# Fitting a minibinder to an anti-sigma factor antagonist

How do you grip a surface where greasy side chains sit among charged ones? This mostly helical site on the Caldicellulosiruptor anti-sigma factor antagonist mixes leucine, methionine, valine and phenylalanine with arginines, lysines and acids. A binder has to cover the nonpolar parts without leaving buried charges unpaired.

Target sequence, possibly one domain of the protein: MDFEAIIMEGTLILKIKGELDQYNADRYRLRFDMKIVSPEVQKVVIDISELSFMDSSGVGFLVGRFRTAKAFAKELVLVCNSNYINKLLSTCGIEKLIKKYTTIEEALS

Starting minibinder, 76 residues: PPLSAAEARSDFRDAIRVLKALLARVKAAPGDKEKRRRLRIAFGLFRDVTDPSPTYQRNFTPEQLRVIADIKRVLA

Structure prediction before any mutation:
Amino acid sequence: MDFEAIIMEGTLILKIKGELDQYNADRYRLRFDMKIVSPEVQKVVIDISELSFMDSSGVGFLVGRFRTAKAFAKELVLVCNSNYINKLLSTCGIEKLIKKYTTIEEALS
Amino acid sequence: PPLSAAEARSDFRDAIRVLKALLARVKAAPGDKEKRRRLRIAFGLFRDVTDPSPTYQRNFTPEQLRVIADIKRVLA
């Protein structure tokens, strides 16, 4: 798993690539929380469009980051244009908890 | 999870930098309960940084130890 991070005008954009499983969820939890709680960040966009795989541990990872952002009164949203990943998200009901957009542009507007 | 020594040091440095920034905001506004709450939550989230567990295999610098001690004092 790999990721890219950009901060633009108080918005943190995190793009995740590869596999989001238990190993990577455990490995990257601290790194994501460090960026989310940083004082310069008010909104978080997690783009999962380039994930090749995600399981229940990956869903828990996304919910965990949402709860961290909420604890700091920050908005967190998802971006995903992958049919495969979007089907997984719909099945687990994560969209009832976390707002999801198709593109980063929509998430920023 | 197998972090390299360089990766672990980078992660710990970044976590301490974030905690230091939050601590500075608390010190600049001593009566602000929300800033204090945020520092307490962040300090709890980053306990892996301060825990000597083999997962992170790290040595703190004297400056990093001073930041951690100062946070504990402020949150006491």

All structures and outcomes here are computed predictions, untested by experiment. Each variant carries script-chosen replacements in the best design so far, which I call the template.

## F12->A, D14->E and L22->Y

In binder helix 1, D14 lies against target M34 and L22 against target P39, while F12 has no steady partner. This variant is predicted to bind more tightly than the start and becomes the template.

Binder Y22 hydrogen-bonds to the target's V37 backbone and reaches its F72, E14 keeps the methionine contact, and A12 makes none. Tyrosine's ring and hydroxyl plausibly help, but no replacement is isolated.

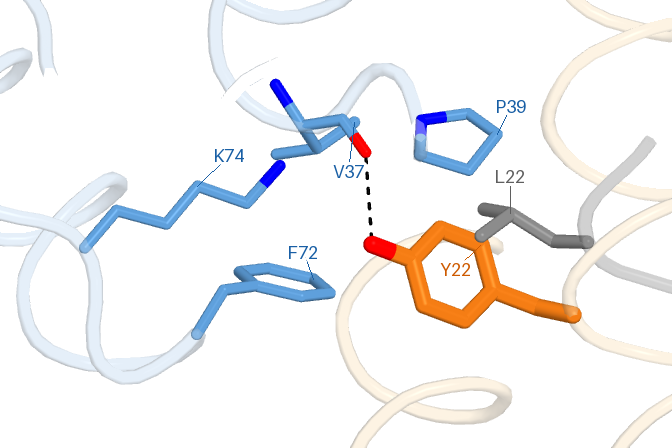
L22->Y, with the old side chain gray, the new one orange, and target V37, P39, F72 and K74 blue. Here and below, any dashes link polar atoms that lie close in one sampled model; some don't hold up in repeat predictions, and the text doesn't count them.

## A5->D and R25->M

Also in helix 1, A5 is off the interface and R25 grazes target P39. There is reason to expect stronger binding from this pair, so both carry forward.

Binder M25 settles onto that proline, which may prefer a nonpolar neighbour, while D5 stays free. Binder D48 also regains a salt bridge to target R29.

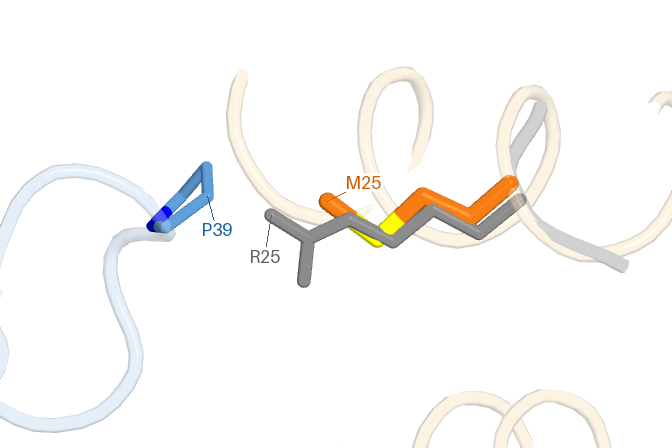
R25->M beside target P39.

## E14->W and Y56->E

Binder E14 rests on target M34, and Y56 in helix 3 brushes target L30. Predicted affinity turns out lower, and the template stands.

Binder W14 covers target M34 and K35 and hydrogen-bonds to target S38 and the M34 backbone, while E56 loses touch. Giving up the acid or the tyrosine may outweigh the added contacts.

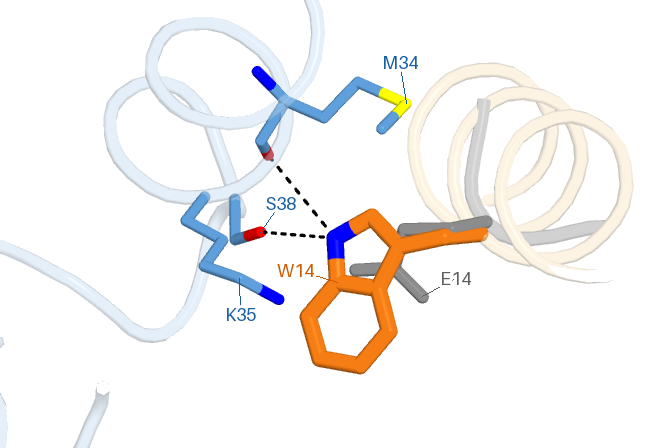
E14->W with target M34, K35 and S38.

## D11->P and A21->Q

These replacements change helix 1, where D11 pairs with target R31 and touches target M34, and A21 meets target P39. What follows is a predicted impairment of binding.

Binder Q21 keeps its contact, but P11 only skims target L30 and M34, and salt bridges to target R31 and E40 vanish, though one forms to target K35. Proline removes a charge and may distort the helix.

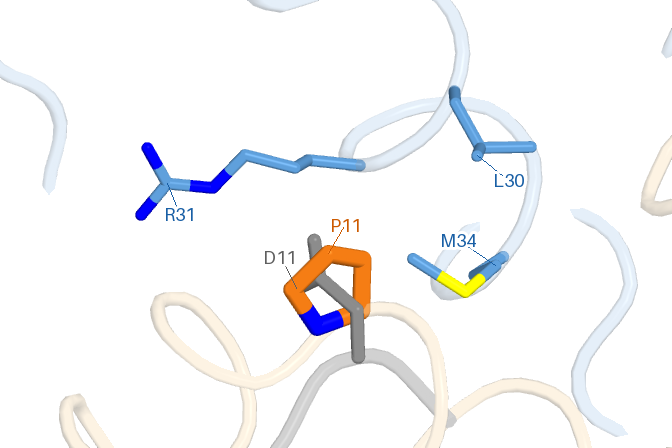
D11->P near target L30, R31 and M34.

## R38->K and A42->K

Both helix 2 residues lean on target F72. The binder bearing the two lysines falls far short of the template in the predictions.

It cannot be placed reliably, so there are no contacts to read. Possibly lysine is too large and charged for the alanine's space.

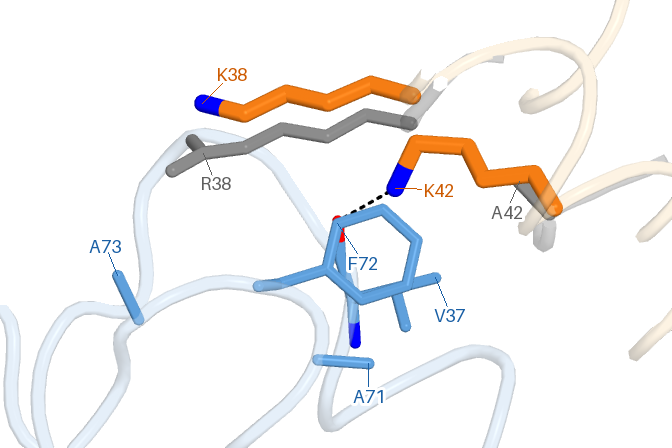
A42->K and R38->K with target V37, A71, F72 and A73.

## A15->M and R38->A

Binder A15 sits on target M34, and binder R38 on target F72. This variant is predicted to bind far more loosely than the template.

Binder M15 reaches target L30 as well, but A38 hardly meets the phenylalanine, and the bridge to target R29 disappears. Crowding at 15 or lost coverage at 38 could be responsible.

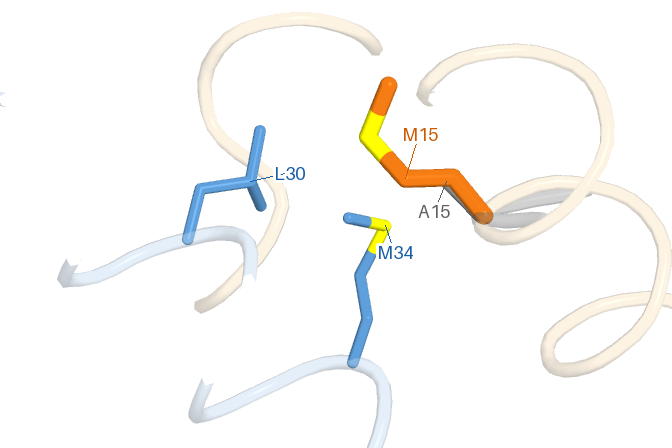
A15->M against target L30 and M34.

## R38->F, D48->Y and Y56->I

Binder R38 covers target F72, D48 pairs with target R29, and Y56 grazes target L30. Expect much weaker binding from these replacements.

Binder F38 loses contact and I56 stays marginal. Binder Y48 lies across target L30, D33 and M34, hydrogen-bonding to the aspartate, while binder F46 loses those same partners. That suggests a shifted pose, with one ring displacing another.

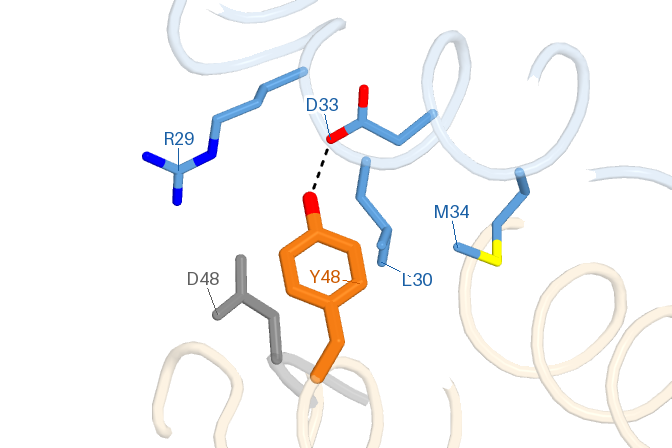
D48->Y with target R29, L30, D33 and M34, the old binder laid onto the new pose.

## E7->W and D48->Q

Binder E7 forms salt bridges with target R27 and R31, as D48 does with target R29. Computed affinity comes out about unchanged, so neither replacement is kept.

Binder W7 lies against target Y28 and R31, and Q48 against target L30. New packing may offset the lost charge pairs.

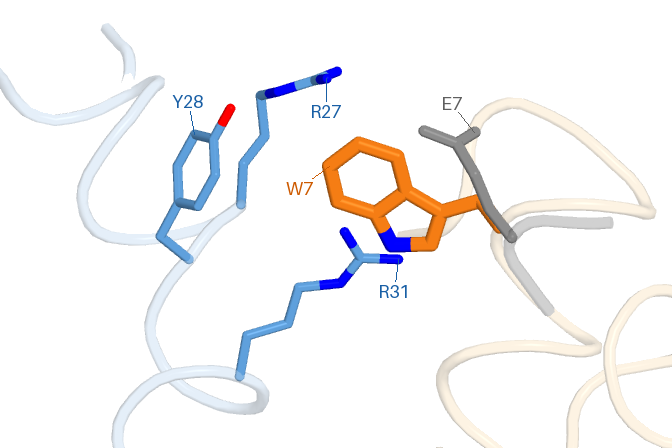
E7->W among target R27, Y28 and R31.

## I41->V

This replacement shortens a helix 2 side chain touching target F72. No net effect on binding is predicted, and the template stays.

Valine still reaches the ring, so the extra carbon seems dispensable.

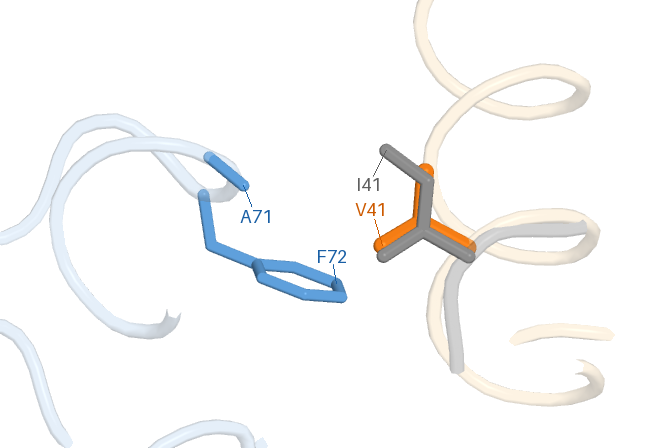
I41->V beside target A71 and F72.

## P1->V

The binder's first residue touches target Y23 and hydrogen-bonds through its backbone to target R27. The valine variant performs like the template in the modelling.

Binder V1 simply rests against target R27, suggesting an adaptable terminus.

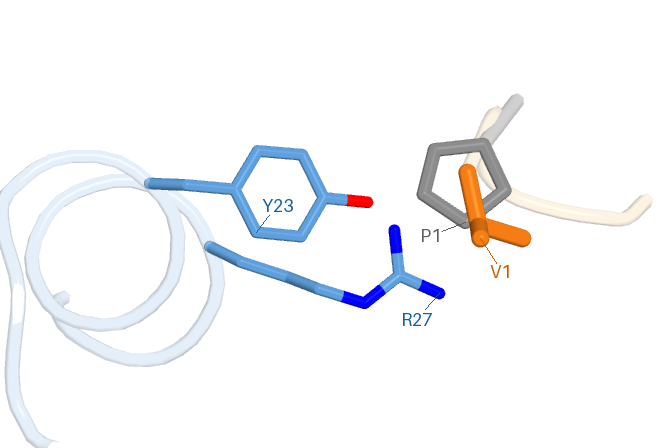
P1->V near target Y23 and R27.

## E14->H, Y22->P and R37->F

Binder E14 touches target M34, Y22 engages target V37, P39 and F72, and R37 hydrogen-bonds to the target's A71 backbone. The prediction is far looser binding.

No dependable pose emerges. Proline disrupting helix 1 is a reasonable suspect, although the other replacements may contribute.

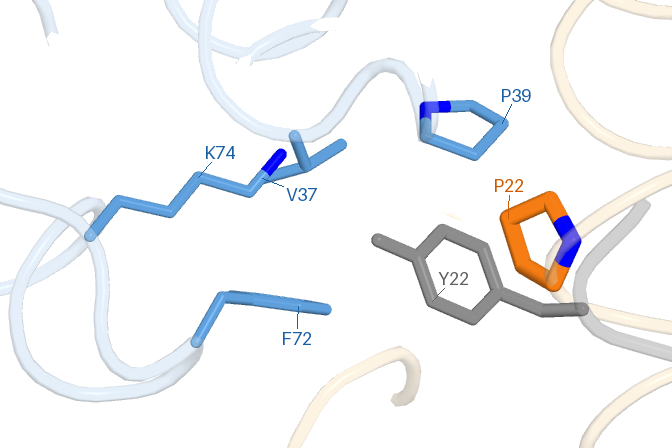
Y22->P with target V37, P39, F72 and K74, the variant laid onto the earlier design's pose.

## L65->K

Binder L65, in helix 4, has no steady target contact. There is reason to expect that lysine strengthens binding, and it joins the template.

Binder K65 makes no steady contact either, so the interface does not explain the gain.

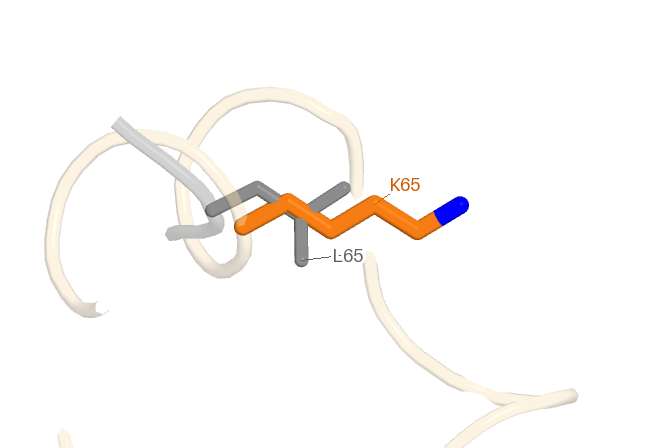
L65->K, with no target residue close enough to draw.

## D51->G

Binder D51, in helix 2, also lacks a target partner. Predicted affinity turns out higher, and glycine carries forward.

Binder G51 stays out of contact, but others shift: E14 trades target M34 for a bridge to target K35, R38 hydrogen-bonds to the target's F72 backbone, and L45 meets target D33. Glycine may let the helices settle differently.

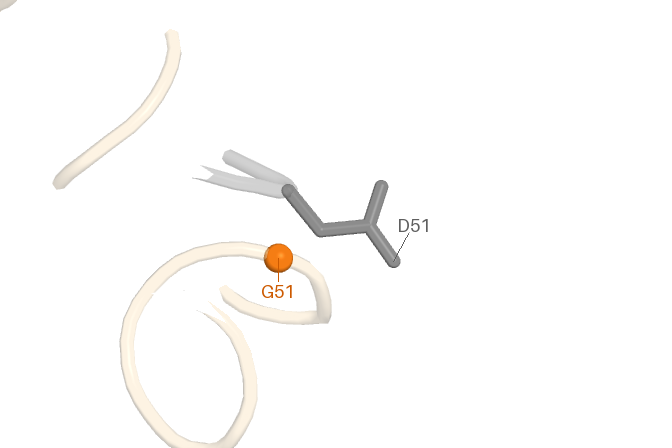
D51->G, with no target residue within drawing range.

## E7->Q, E14->D and L45->Y

Binder E7 pairs with target R27 and R31, E14 pairs with target K35, and L45 touches target D33. Changing all three has no net predicted effect, so the template stays.

Binder Y45 spreads over target D33, M34, V37 and T68, while Q7 merely touches target R31 and D14 disengages. Packing may again compensate for lost salt bridges.

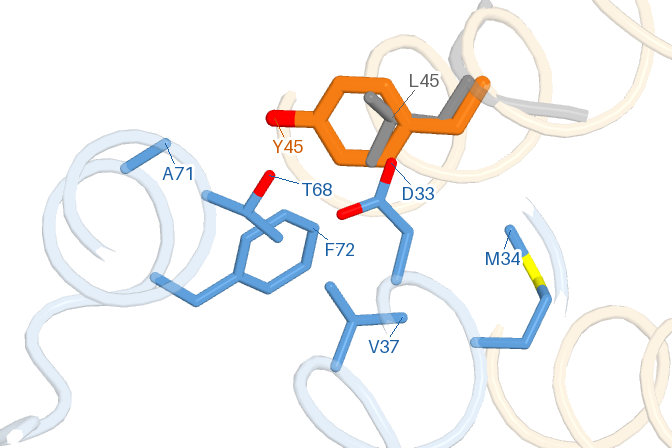
L45->Y with target D33, M34, V37, T68, A71 and F72.

## A21->V

Binder A21 only brushes target P39. The binder bearing valine is predicted to match the template and is not kept.

Valine makes fuller contact with the proline, apparently too small an addition to matter.

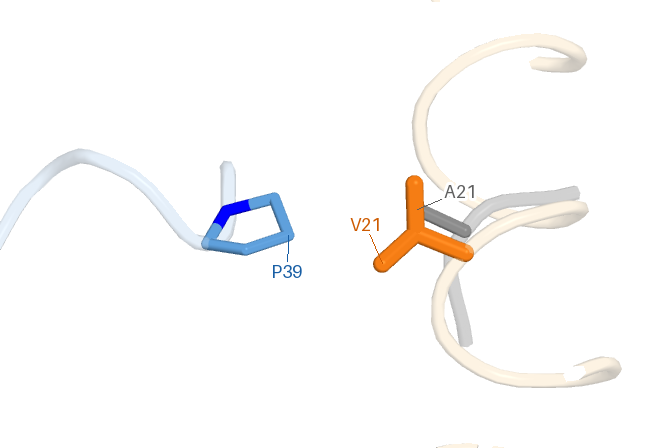
A21->V beside target P39.

## K33->P and V49->Q

In binder helix 2, K33 has no partner and V49 touches target L30. Modelled binding is on par with the template.

Binder Q49 reaches target R29 and L30, while P33 stays free. Proline may be tolerated because it sits early in the helix.

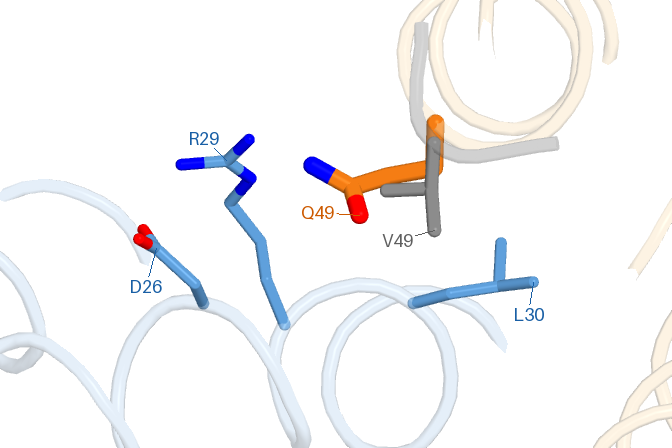
V49->Q near target D26, R29 and L30.

## E7->K, Y22->G and R38->K

Binder E7 bridges target R27 and R31, Y22 engages target V37, P39 and F72, and R38 holds target F72. Binding is expected to be neither stronger nor weaker, and the template stands.

Binder K7 touches target R27 and Y28 and hydrogen-bonds to the arginine's backbone, G22 loses contact, and K38 stays on target F72. New contacts, including binder S10 to target R31 and binder L19 to target M34, may compensate. Even the tyrosine appears replaceable in this combination.

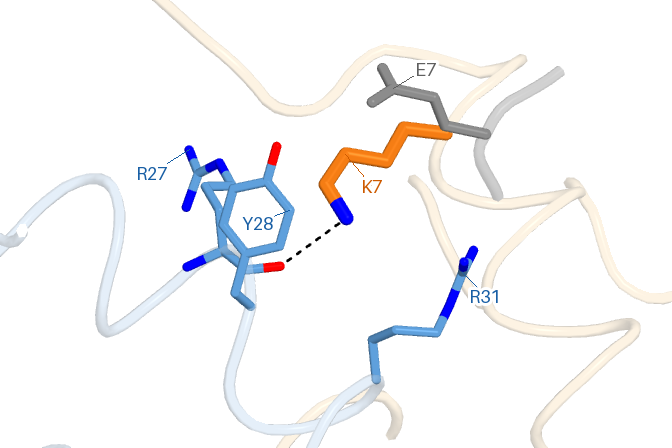
E7->K among target R27, Y28 and R31.

## E14->H, V18->F and T50->I

Binder E14 pairs with target K35, V18 nestles against target V37 and S38, and T50 grazes target L30. Predicted affinity turns out far lower.

The complex has no trustworthy arrangement. Phenylalanine may overfill the valine's space, but both variants containing H14 fare badly, so the cause stays open.

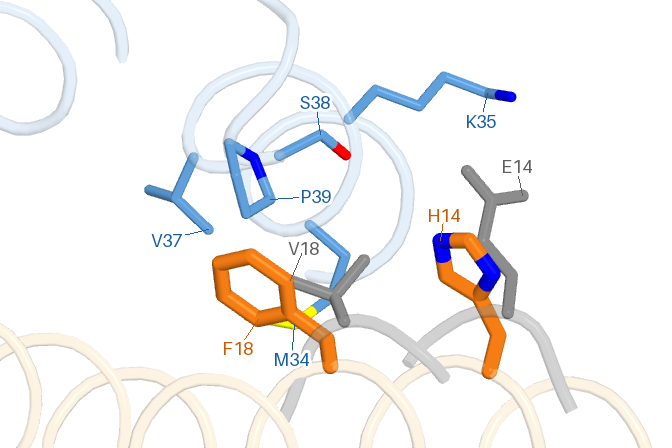
V18->F and E14->H with target M34, K35, V37, S38 and P39.

## The resulting design and what the target wants

The best design is the template left by D51->G, predicted to bind far better than the start. It also carries A5->D, F12->A, D14->E, L22->Y, R25->M and L65->K.

Final sequence: PPLSDAEARSDAREAIRVLKAYLAMVKAAPGDKEKRRRLRIAFGLFRDVTGPSPTYQRNFTPEQKRVIADIKRVLA

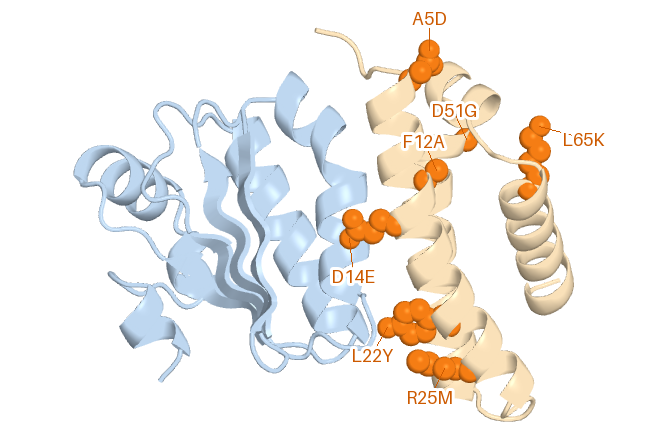
The final complex, with the target pale blue, the binder pale orange, and side chains that differ from the start as orange spheres.

The predictions favor nonpolar packing bordered by complementary charges. On binder helix 1, that means compact A15 and V18 against target M34 and V37, with Y22 and M25 around target P39. Target F72 suits a long side chain at binder 38 and a branched aliphatic one at 41, while binder F46, V49 and Y56 cover target L30. Binder Y22, R37 and R38 add hydrogen bonds to the target's backbone.

Acids at binder 7, 11 and 14 meet target R27, R31 and K35, although those at 7 and 14 can lose their bridges in variants that gain packing. Positions off the interface deserve attention too, since binder K65 and G51 each improve predicted binding as single replacements.

The predictions argue against proline within binder helix 1, bulk at 14, 15, 18 or 48, lysine at 42, and alanine or phenylalanine at 38. Each warning comes from combined replacements, so treat it as a suspicion.